# Designing a minibinder for Mini-ribonuclease 3

The target is Mini-ribonuclease 3 from Eubacteriales.

Target sequence: MLVAIGAQEARLKNPLVLAYIGDSVYDLYVRTVLVKKSRQQVNALNQRASNVVNARAQAQAVAMLEECLTEEERDIVRRGRNAHPGTVAKNMSVADYKRATGLEALIGYHYLAGNYERLEELMQKIIEKFGV

Starting binder: MSPELREAIDTAKQLFEDLREAFAAGEVSAEEYALKGAYIRHKFGKELRYMAKRHPPEDVREFQRRLREAYAALQ

Modelled complex:
């Protein structure tokens, strides 16, 4: 049984804990959209989901969302991105992974806070970006 | 091992190395070190699950082995 914990408590969670739950929420949302829009077999659905849930895609998504984020949301993204130590990304894959963690922290925050309308709004923009 | 899996494992190894260096420098606590290491292991395990069907089973098993070894070296 899922129970929101409120915005104040959610905000105080470790950014990687937020990203941990956000990883699952993002994945579930993407899979749900694909299942609702298609009668494709599981392998095809999995491939389409993979194109949206991977770190490169998530890094692109969070960059696209940046203009529409509140200052509070930007702070959560920054905390998630900075949760991984290392001063300089050695390659773009590492940078993408850190940015992706920022997105997942944001998604996890809204889920735990019970901000489902905002969560839906952000996810719909991502869905639209990737043509899901 | 295919280029896609090689890139992913190299990324995971770099994240583990950065974490180990931060711990040695006193920049993260032992509790944070354990949490962050487990998170990296979790994320790349999940990423493999999405990639696995498009790669030979041998490459998938090798990725799993290397990820496990890289995580164990963190300890």
């Amino acid at each position: 049984m899922l129970v929101a914990i409120g915005a104040q408590e959610a905000r105080l969670k470790n950014p990687l804990v937020l990203a941990y739950i956000g990883d699952s929420v993002y994945d579930l949302y993407v899979r749900t959209v694909l299942v609702k829009k298609s009668r494709q077999q599981v392998n095809a659905l999995n491939q389409r989901a993979s194109n949206v849930v991977n770190a490169r895609a998530q890094a692109q998504a969070v960059a696209m969302l940046e203009e529409c984020l509140t200052e509070e949301e930007r702070d959560i993204v920054r905390r998630g991105r900075n949760a991984h130590p290392g001063t300089v990304a050695k390659n773009m894959s590492v940078a993408d992974y850190k940015r992706a963690t920022g997105l997942e922290a944001l998604i996890g925050y809204h889920y735990l806070a019970g901000n489902y309308e905002r969560l839906e709004e952000l996810m719909q923009k991502i869905i639209e970006k990737f043509g899901v | 091992m295919s280029p896609e899996l090689r890139e992913a494992i190299d990324t995971a190894k770099q994240l583990f190395e950065d974490l180990r260096e931060a711990f040695a420098a006193g920049e993260v606590s032992a509790e944070e070190y354990a949490l962050k290491g487990a998170y990296i292991r979790h994320k790349f395990g999940k990423e493999l699950r999405y990639m696995a069907k498009r790669h030979p089973p041998e490459d998938v098993r090798e990725f799993q082995r290397r990820l496990r070894e890289a995580y164990a070296a963190l300890q």

Nothing here is measured; all structures and outcomes are computed predictions.

## Helices 1 and 2 and the following loop

Binder Thr11, in helix 1, rests against target Ser93 and Val94. Is the Thr11 to Val mutant better, worse or the same as the starting design?

Prediction: About the same, so the swap is not kept. Valine retains both contacts and also reaches target Tyr97. The two side chains have similar shapes, and threonine's hydroxyl seems to matter little.

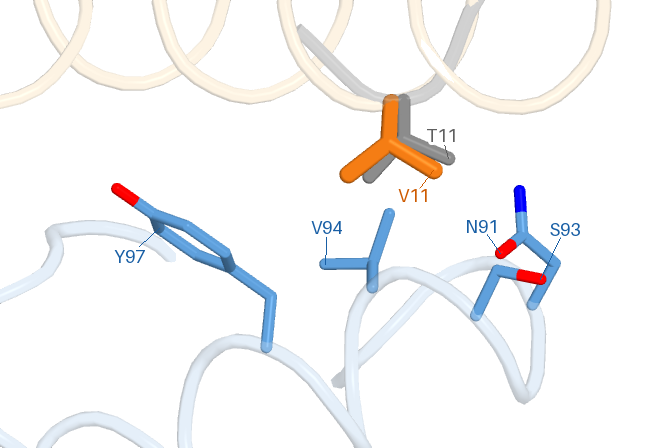
Thr11 to Val beside target Asn91, Ser93, Val94 and Tyr97, with the old side chain gray, the new one orange and target residues blue. Here and below, any dashes link polar atoms that lie close in one sampled model; the text counts only contacts that most of the models share.

Binder Asp18, in helix 1, grazes target Pro85, Gly86 and Lys90. Binder Lys46, in helix 2, lies against target Asp23 and Asp27, salt-bridging Asp23 and hydrogen-bonding to its backbone. True or false: Asp18 to Glu with Lys46 to Gln weakens binding?

Prediction: True, it is expected to weaken, and neither swap stays. Glu18 gains a salt bridge to target Lys98, but Gln46 hardly reaches target Asp23. Removing a positive charge beside two acids is a plausible cost, though the swaps are not tested separately.

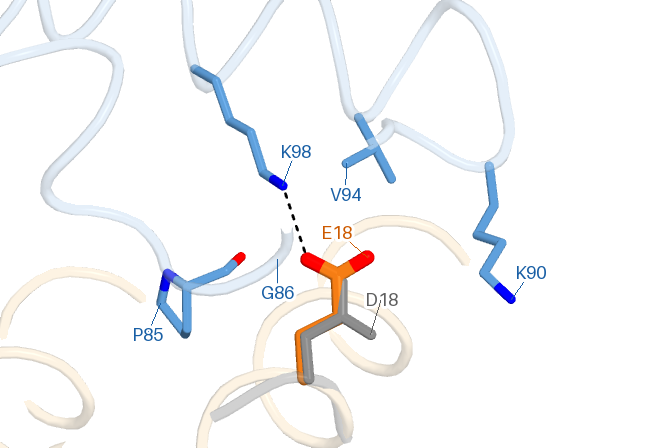
Asp18 to Glu near target Pro85, Gly86, Lys90 and Lys98.

Binder Lys36, in helix 2, touches target Leu16 and hydrogen-bonds to the backbone of target Ala83. Binder Lys53, in a loop, brushes target Asn43. Does Lys36 to Ile with Lys53 to Pro damage the interface?

Prediction: No, modelled binding benefits, and this mutant becomes the best design so far. Ile36 sits against target Leu16 and Pro85, while Pro53 only skims target Asn43 and Asn46. Isoleucine probably suits its nonpolar neighbors better than lysine does, but proline may also help by stiffening the loop.

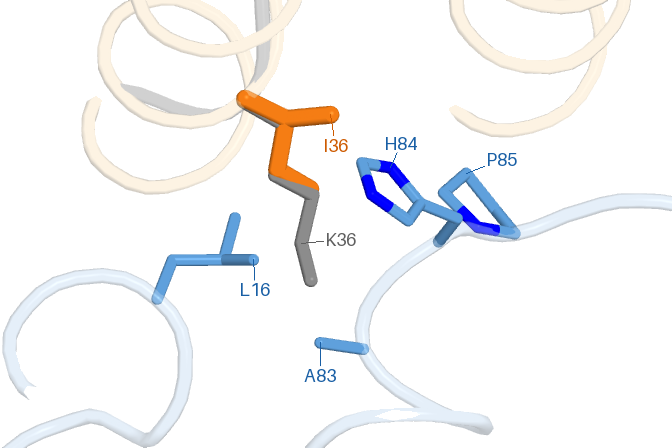
Lys36 to Ile among target Leu16, Ala83, His84 and Pro85.

Binder Tyr50, in helix 2, hydrogen-bonds to target Asp27 and Arg31 and lies against target Asn46, Ala49, Ser50 and Val53. Binder Asp18 grazes target Pro85 and Gly86. Does Asp18 to Leu with Tyr50 to Lys sacrifice binding strength?

Prediction: No, computed strength is roughly preserved, though neither swap is adopted. Leu18 remains peripheral, and Lys50 trades the tyrosine's contacts for a salt bridge to target Asp23. That charge pair may offset the lost ring, although several other contacts also shift.

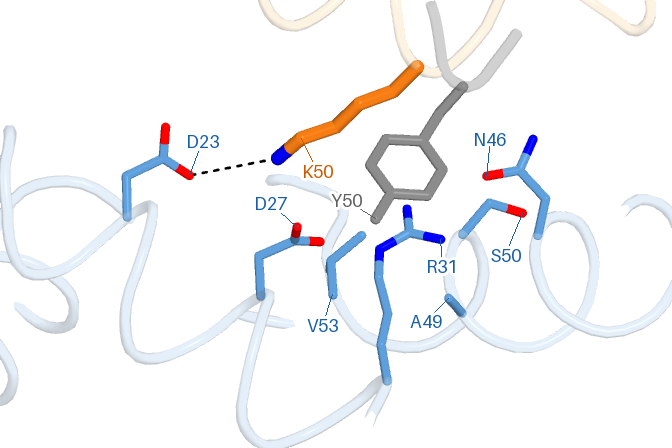
Tyr50 to Lys with target Asp23, Asp27, Arg31, Asn46 and Val53.

## The face of helix 1

Binder Leu19 leans on target Pro85. Is the Leu19 to Gly mutant better, worse or the same as the best design so far?

Prediction: Much the same, and leucine stays. Gly19 scarcely meets the proline, while binder Lys43 and Glu47 gain hydrogen bonds to the target. The leucine contact appears either modest in value or easily compensated.

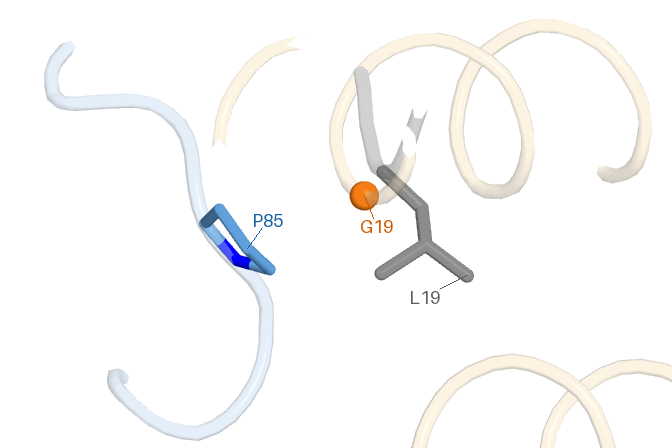
Leu19 to Gly opposite target Pro85.

Binder Gln14 touches target Val94. True or false: Gln14 to Arg makes a weaker binder?

Prediction: False; predicted binding barely shifts, and the swap is set aside. Arg14 touches the same valine without forming a salt bridge, so the added charge seems to find no use.

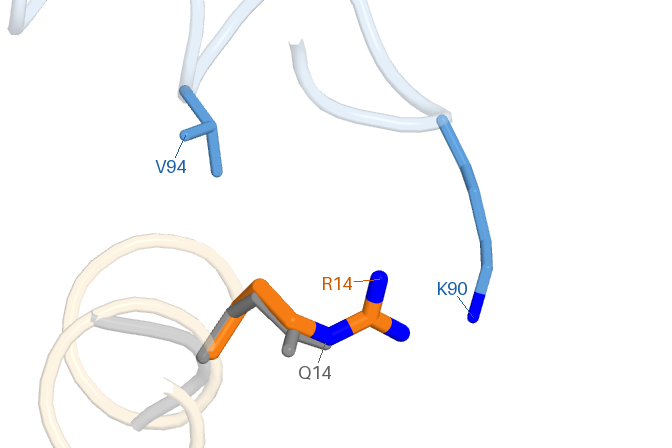
Gln14 to Arg near target Lys90 and Val94.

Binder Leu19 still rests on target Pro85. Does Leu19 to Trp damage the interface?

Prediction: Yes, modelled binding suffers greatly, so leucine is retained. Trp19 reaches target Leu16, His84 and Pro85, but binder Ile36 loses its hold on that proline. Since glycine is tolerated here, the likely trouble is bulk: the large ring may crowd its neighbors out of place.

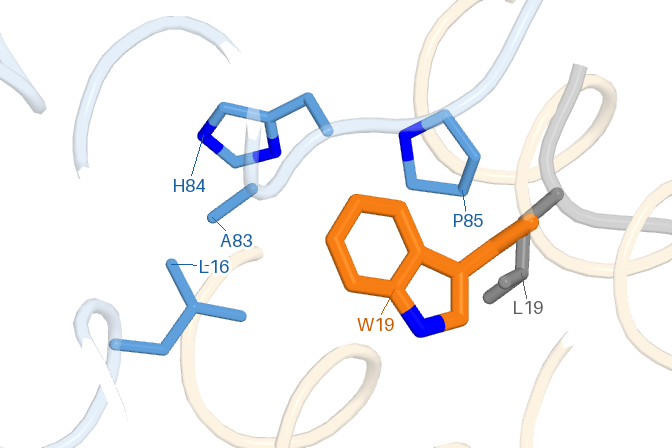
Leu19 to Trp among target Leu16, Ala83, His84 and Pro85.

Binder Thr11 contacts target Ser93 and Val94, and binder Asp18 brushes target Pro85 and Gly86. Does Thr11 to Tyr with Asp18 to Leu sacrifice binding strength?

Prediction: Yes, computed strength falls sharply, and both swaps are dropped. Tyr11 hydrogen-bonds to the backbone of target Ser93 and Val94 and reaches target Tyr97, while Leu18 stays marginal. However, binder Glu7 loses its bond to that serine, and binder Gln14 leaves the valine. Leu18 also appears in an earlier harmless pair, which casts suspicion on the bulky tyrosine without isolating it.

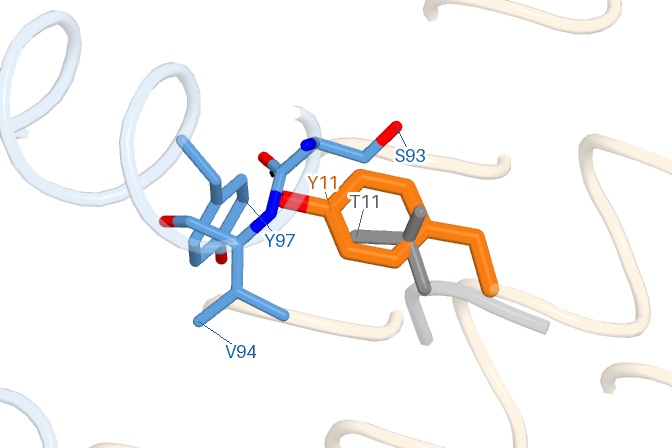
Thr11 to Tyr beside target Ser93, Val94 and Tyr97.

## The aromatic middle of helix 2

Binder Phe44 lies against target Tyr97. Is the Phe44 to Val mutant better, worse or the same as the best design so far?

Prediction: Worse, so phenylalanine remains. Val44 still touches that tyrosine, and the contacts offer no clear explanation. One possibility is that valine, branched close to the backbone, sits poorly in this helix.

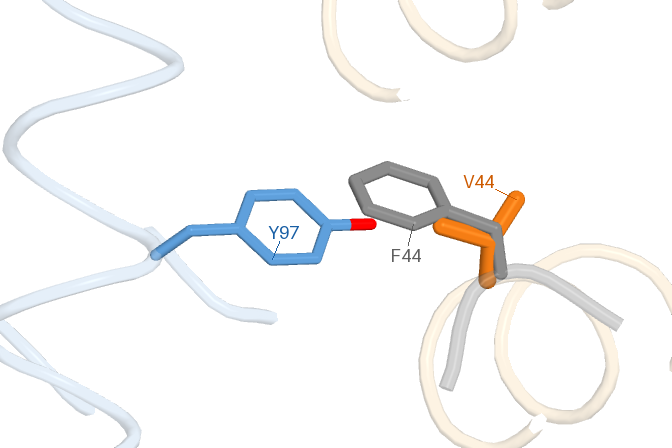
Phe44 to Val next to target Tyr97.

Binder Ala22, in helix 1, touches target Pro85. Binder Tyr39 nestles among target Leu16, Ala19, Tyr20 and His84 and hydrogen-bonds to target Glu104. True or false: Ala22 to Gly with Tyr39 to Ser weakens binding?

Prediction: False; expected binding hardly moves, and the pair is not carried forward. Both smaller residues nearly lose touch with the target, while binder Leu35 picks up target Leu16. That may compensate in part, but the contacts do not explain why losing the ring costs so little.

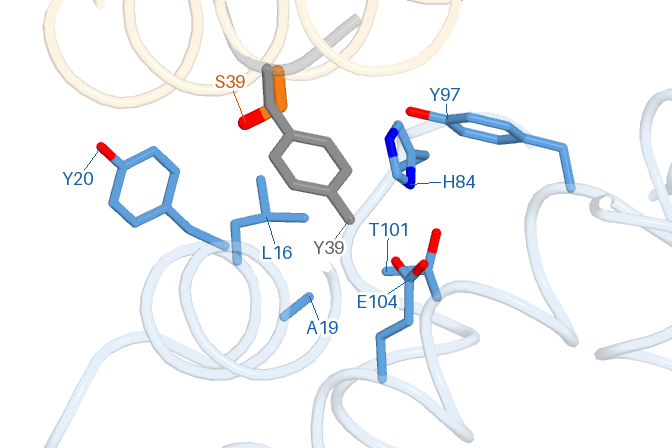
Tyr39 to Ser with target Leu16, Ala19, Tyr20, His84 and Glu104.

Binder Tyr39 thus keeps its ring among target Leu16, Ala19, Tyr20 and His84, and its bond to target Glu104. Does Tyr39 to Phe damage the interface?

Prediction: No, binding is predicted to benefit, making this the best design so far. Phe39 gives up the hydrogen bond, holds the other contacts and adds target Thr101. The site probably prefers a nonpolar ring, as a buried hydroxyl's bond may not repay the cost of leaving water.

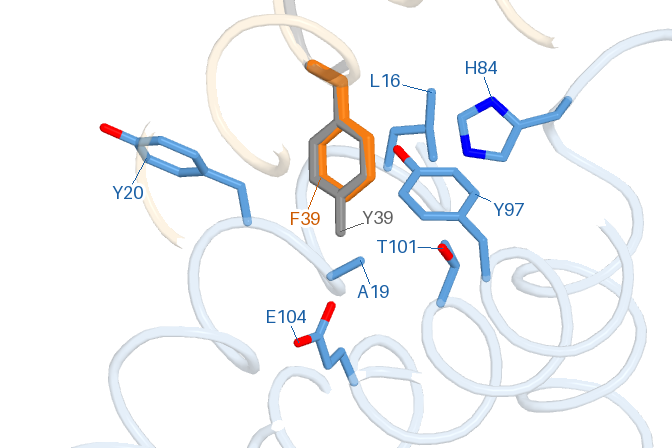
Tyr39 to Phe with target Leu16, Tyr20, His84, Thr101 and Glu104.

## The target's acidic patch and its surroundings

Binder Glu7, in helix 1, salt-bridges target Arg56 and hydrogen-bonds to target Ser93, and binder Leu19 touches target Pro85. Binder Lys46 pairs with target Asp23 and Asp27 and bonds to the Asp23 backbone. Does combining Glu7 to Tyr, Leu19 to Tyr and Lys46 to Arg sacrifice binding strength?

Prediction: Yes, the modelled loss is large, and all three are discarded. Tyr7 bonds to the serine's backbone but lacks the salt bridge. Tyr19 still meets the proline, and Arg46 keeps both charge pairs without the backbone bond. A large ring at position 19 recalls the tryptophan mutant, but any of these swaps could contribute.

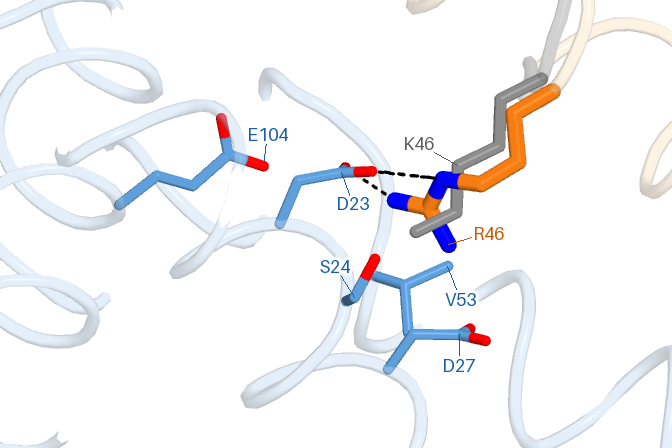
Lys46 to Arg near target Asp23, Ser24, Asp27, Val53 and Glu104.

Binder Tyr50 bonds to target Asp27 and Arg31 and covers target Asn46, Ala49, Ser50 and Val53. Is the Tyr50 to Asn mutant better, worse or the same as the best design so far?

Prediction: Worse, so tyrosine stays. Asn50 makes only glancing contacts, and binder Lys46 loses its salt bridge to target Asp27 and its backbone bond to target Asp23. Short, neutral asparagine apparently offers neither the ring's packing nor the compensating charge of a lysine.

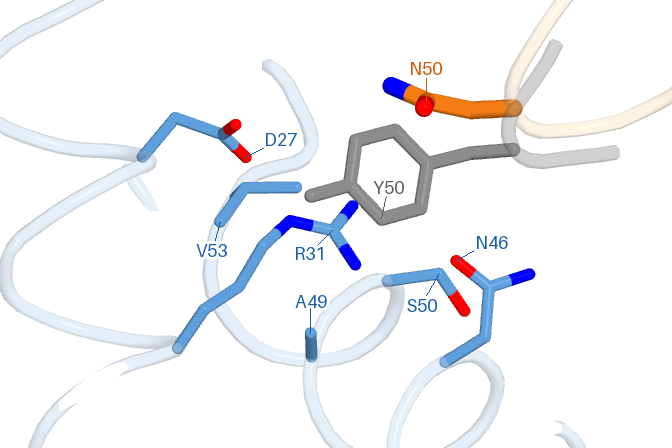
Tyr50 to Asn with target Asp27, Arg31, Asn46, Ala49, Ser50 and Val53.

Binder Ile40, in helix 2, skims target His84 and Tyr97, while binder Lys46 engages target Asp23 and Asp27. True or false: Ile40 to Leu with Lys46 to Arg makes a weaker binder?

Prediction: True, computed binding weakens, and the mutant is left behind. Leu40 only grazes the histidine. Arg46 keeps both salt bridges but loses the snug packing and the bond to target Asp23's backbone. Arginine's broad tip may fit less well than lysine's, though leucine could share the blame.

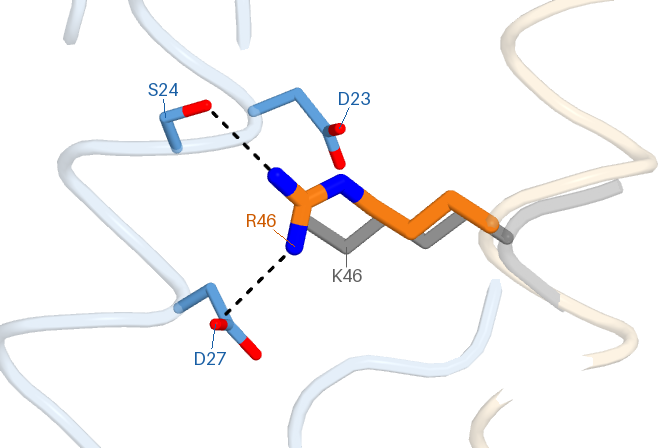
Lys46 to Arg beside target Asp23, Ser24 and Asp27.

Binder Thr11 touches target Ser93 and Val94. In helix 2, binder His42 rests on target Tyr20 and hydrogen-bonds to target Asp23, and binder Phe44 meets target Tyr97. Does combining Thr11 to Val, His42 to Tyr and Phe44 to Ala damage the interface?

Prediction: No, binding is expected to improve, and all three join the best design so far. Tyr42 preserves histidine's interactions and also packs against the aspartate. Ala44 makes no lasting contact, but Val11 reaches target Tyr97, perhaps covering for the missing ring. Val11 alone made little difference earlier, so the gain may come from Tyr42, from helix-friendly alanine or from the combination.

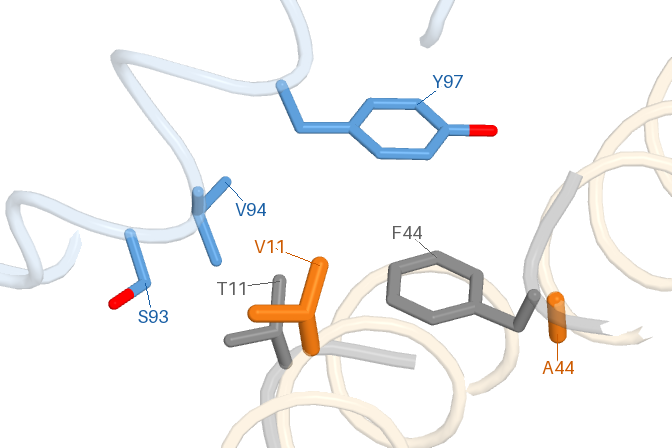
Thr11 to Val and Phe44 to Ala near target Ser93, Val94 and Tyr97.

Binder Ile40 now sits against target His84, and binder Tyr42 against target Tyr20 and Asp23, bonding to the latter. Does Ile40 to His with Tyr42 to Lys sacrifice binding strength?

Prediction: Yes, predicted strength drops, and neither swap is kept. His40 adds a hydrogen bond to target Tyr97, but Lys42 retains only target Tyr20, and binder Leu15, Asp18 and Leu35 lose contacts. The cost may lie in releasing the aspartate, or in a polar ring at position 40 disturbing nearby packing.

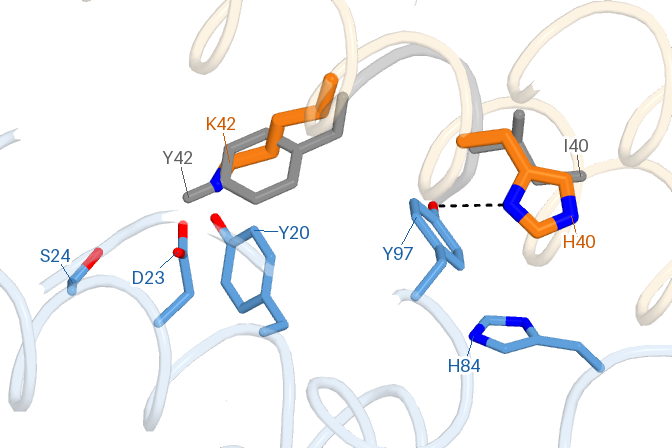
Tyr42 to Lys and Ile40 to His with target Tyr20, Asp23, Ser24, His84 and Tyr97.

## The whole interface

The best design overall carries Thr11 to Val, Lys36 to Ile, Tyr39 to Phe, His42 to Tyr, Phe44 to Ala and Lys53 to Pro. It is predicted to be far better than the start, with a confidently modelled interface.

Final binder: MSPELREAIDVAKQLFEDLREAFAAGEVSAEEYALIGAFIRYKAGKELRYMAPRHPPEDVREFQRRLREAYAALQ

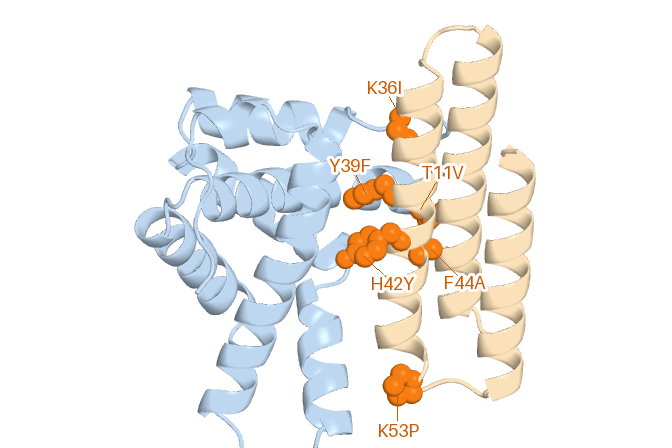
The final complex, with the target pale blue, the binder pale orange and side chains that differ from the start as orange spheres.

What does this target want from a binder?

The predictions favor nonpolar side chains on helix 2 facing target Leu16, His84 and Pro85. Binder Phe39 has the clearest support, while Ile36 is favored as part of a pair. Toward target Asp23, Asp27 and Glu104, the favored design presents hydrogen-bond donors and positive charges: binder Tyr42, Lys43, Lys46 and Tyr50. Every mutant replacing Lys46 fares worse, though each carries other swaps. Position 50 seems to need a long side chain, with lysine tolerated in one pair and asparagine falling short.

On helix 1, the predictions favor modest side chains, with binder Val11 against target Ser93, Val94 and Tyr97, and binder Leu19 against target Pro85. They argue against large rings at binder position 19 and probably 11, and against valine at 44, although alanine there works in combination. Above all, they favor new contacts that leave the surrounding fit intact.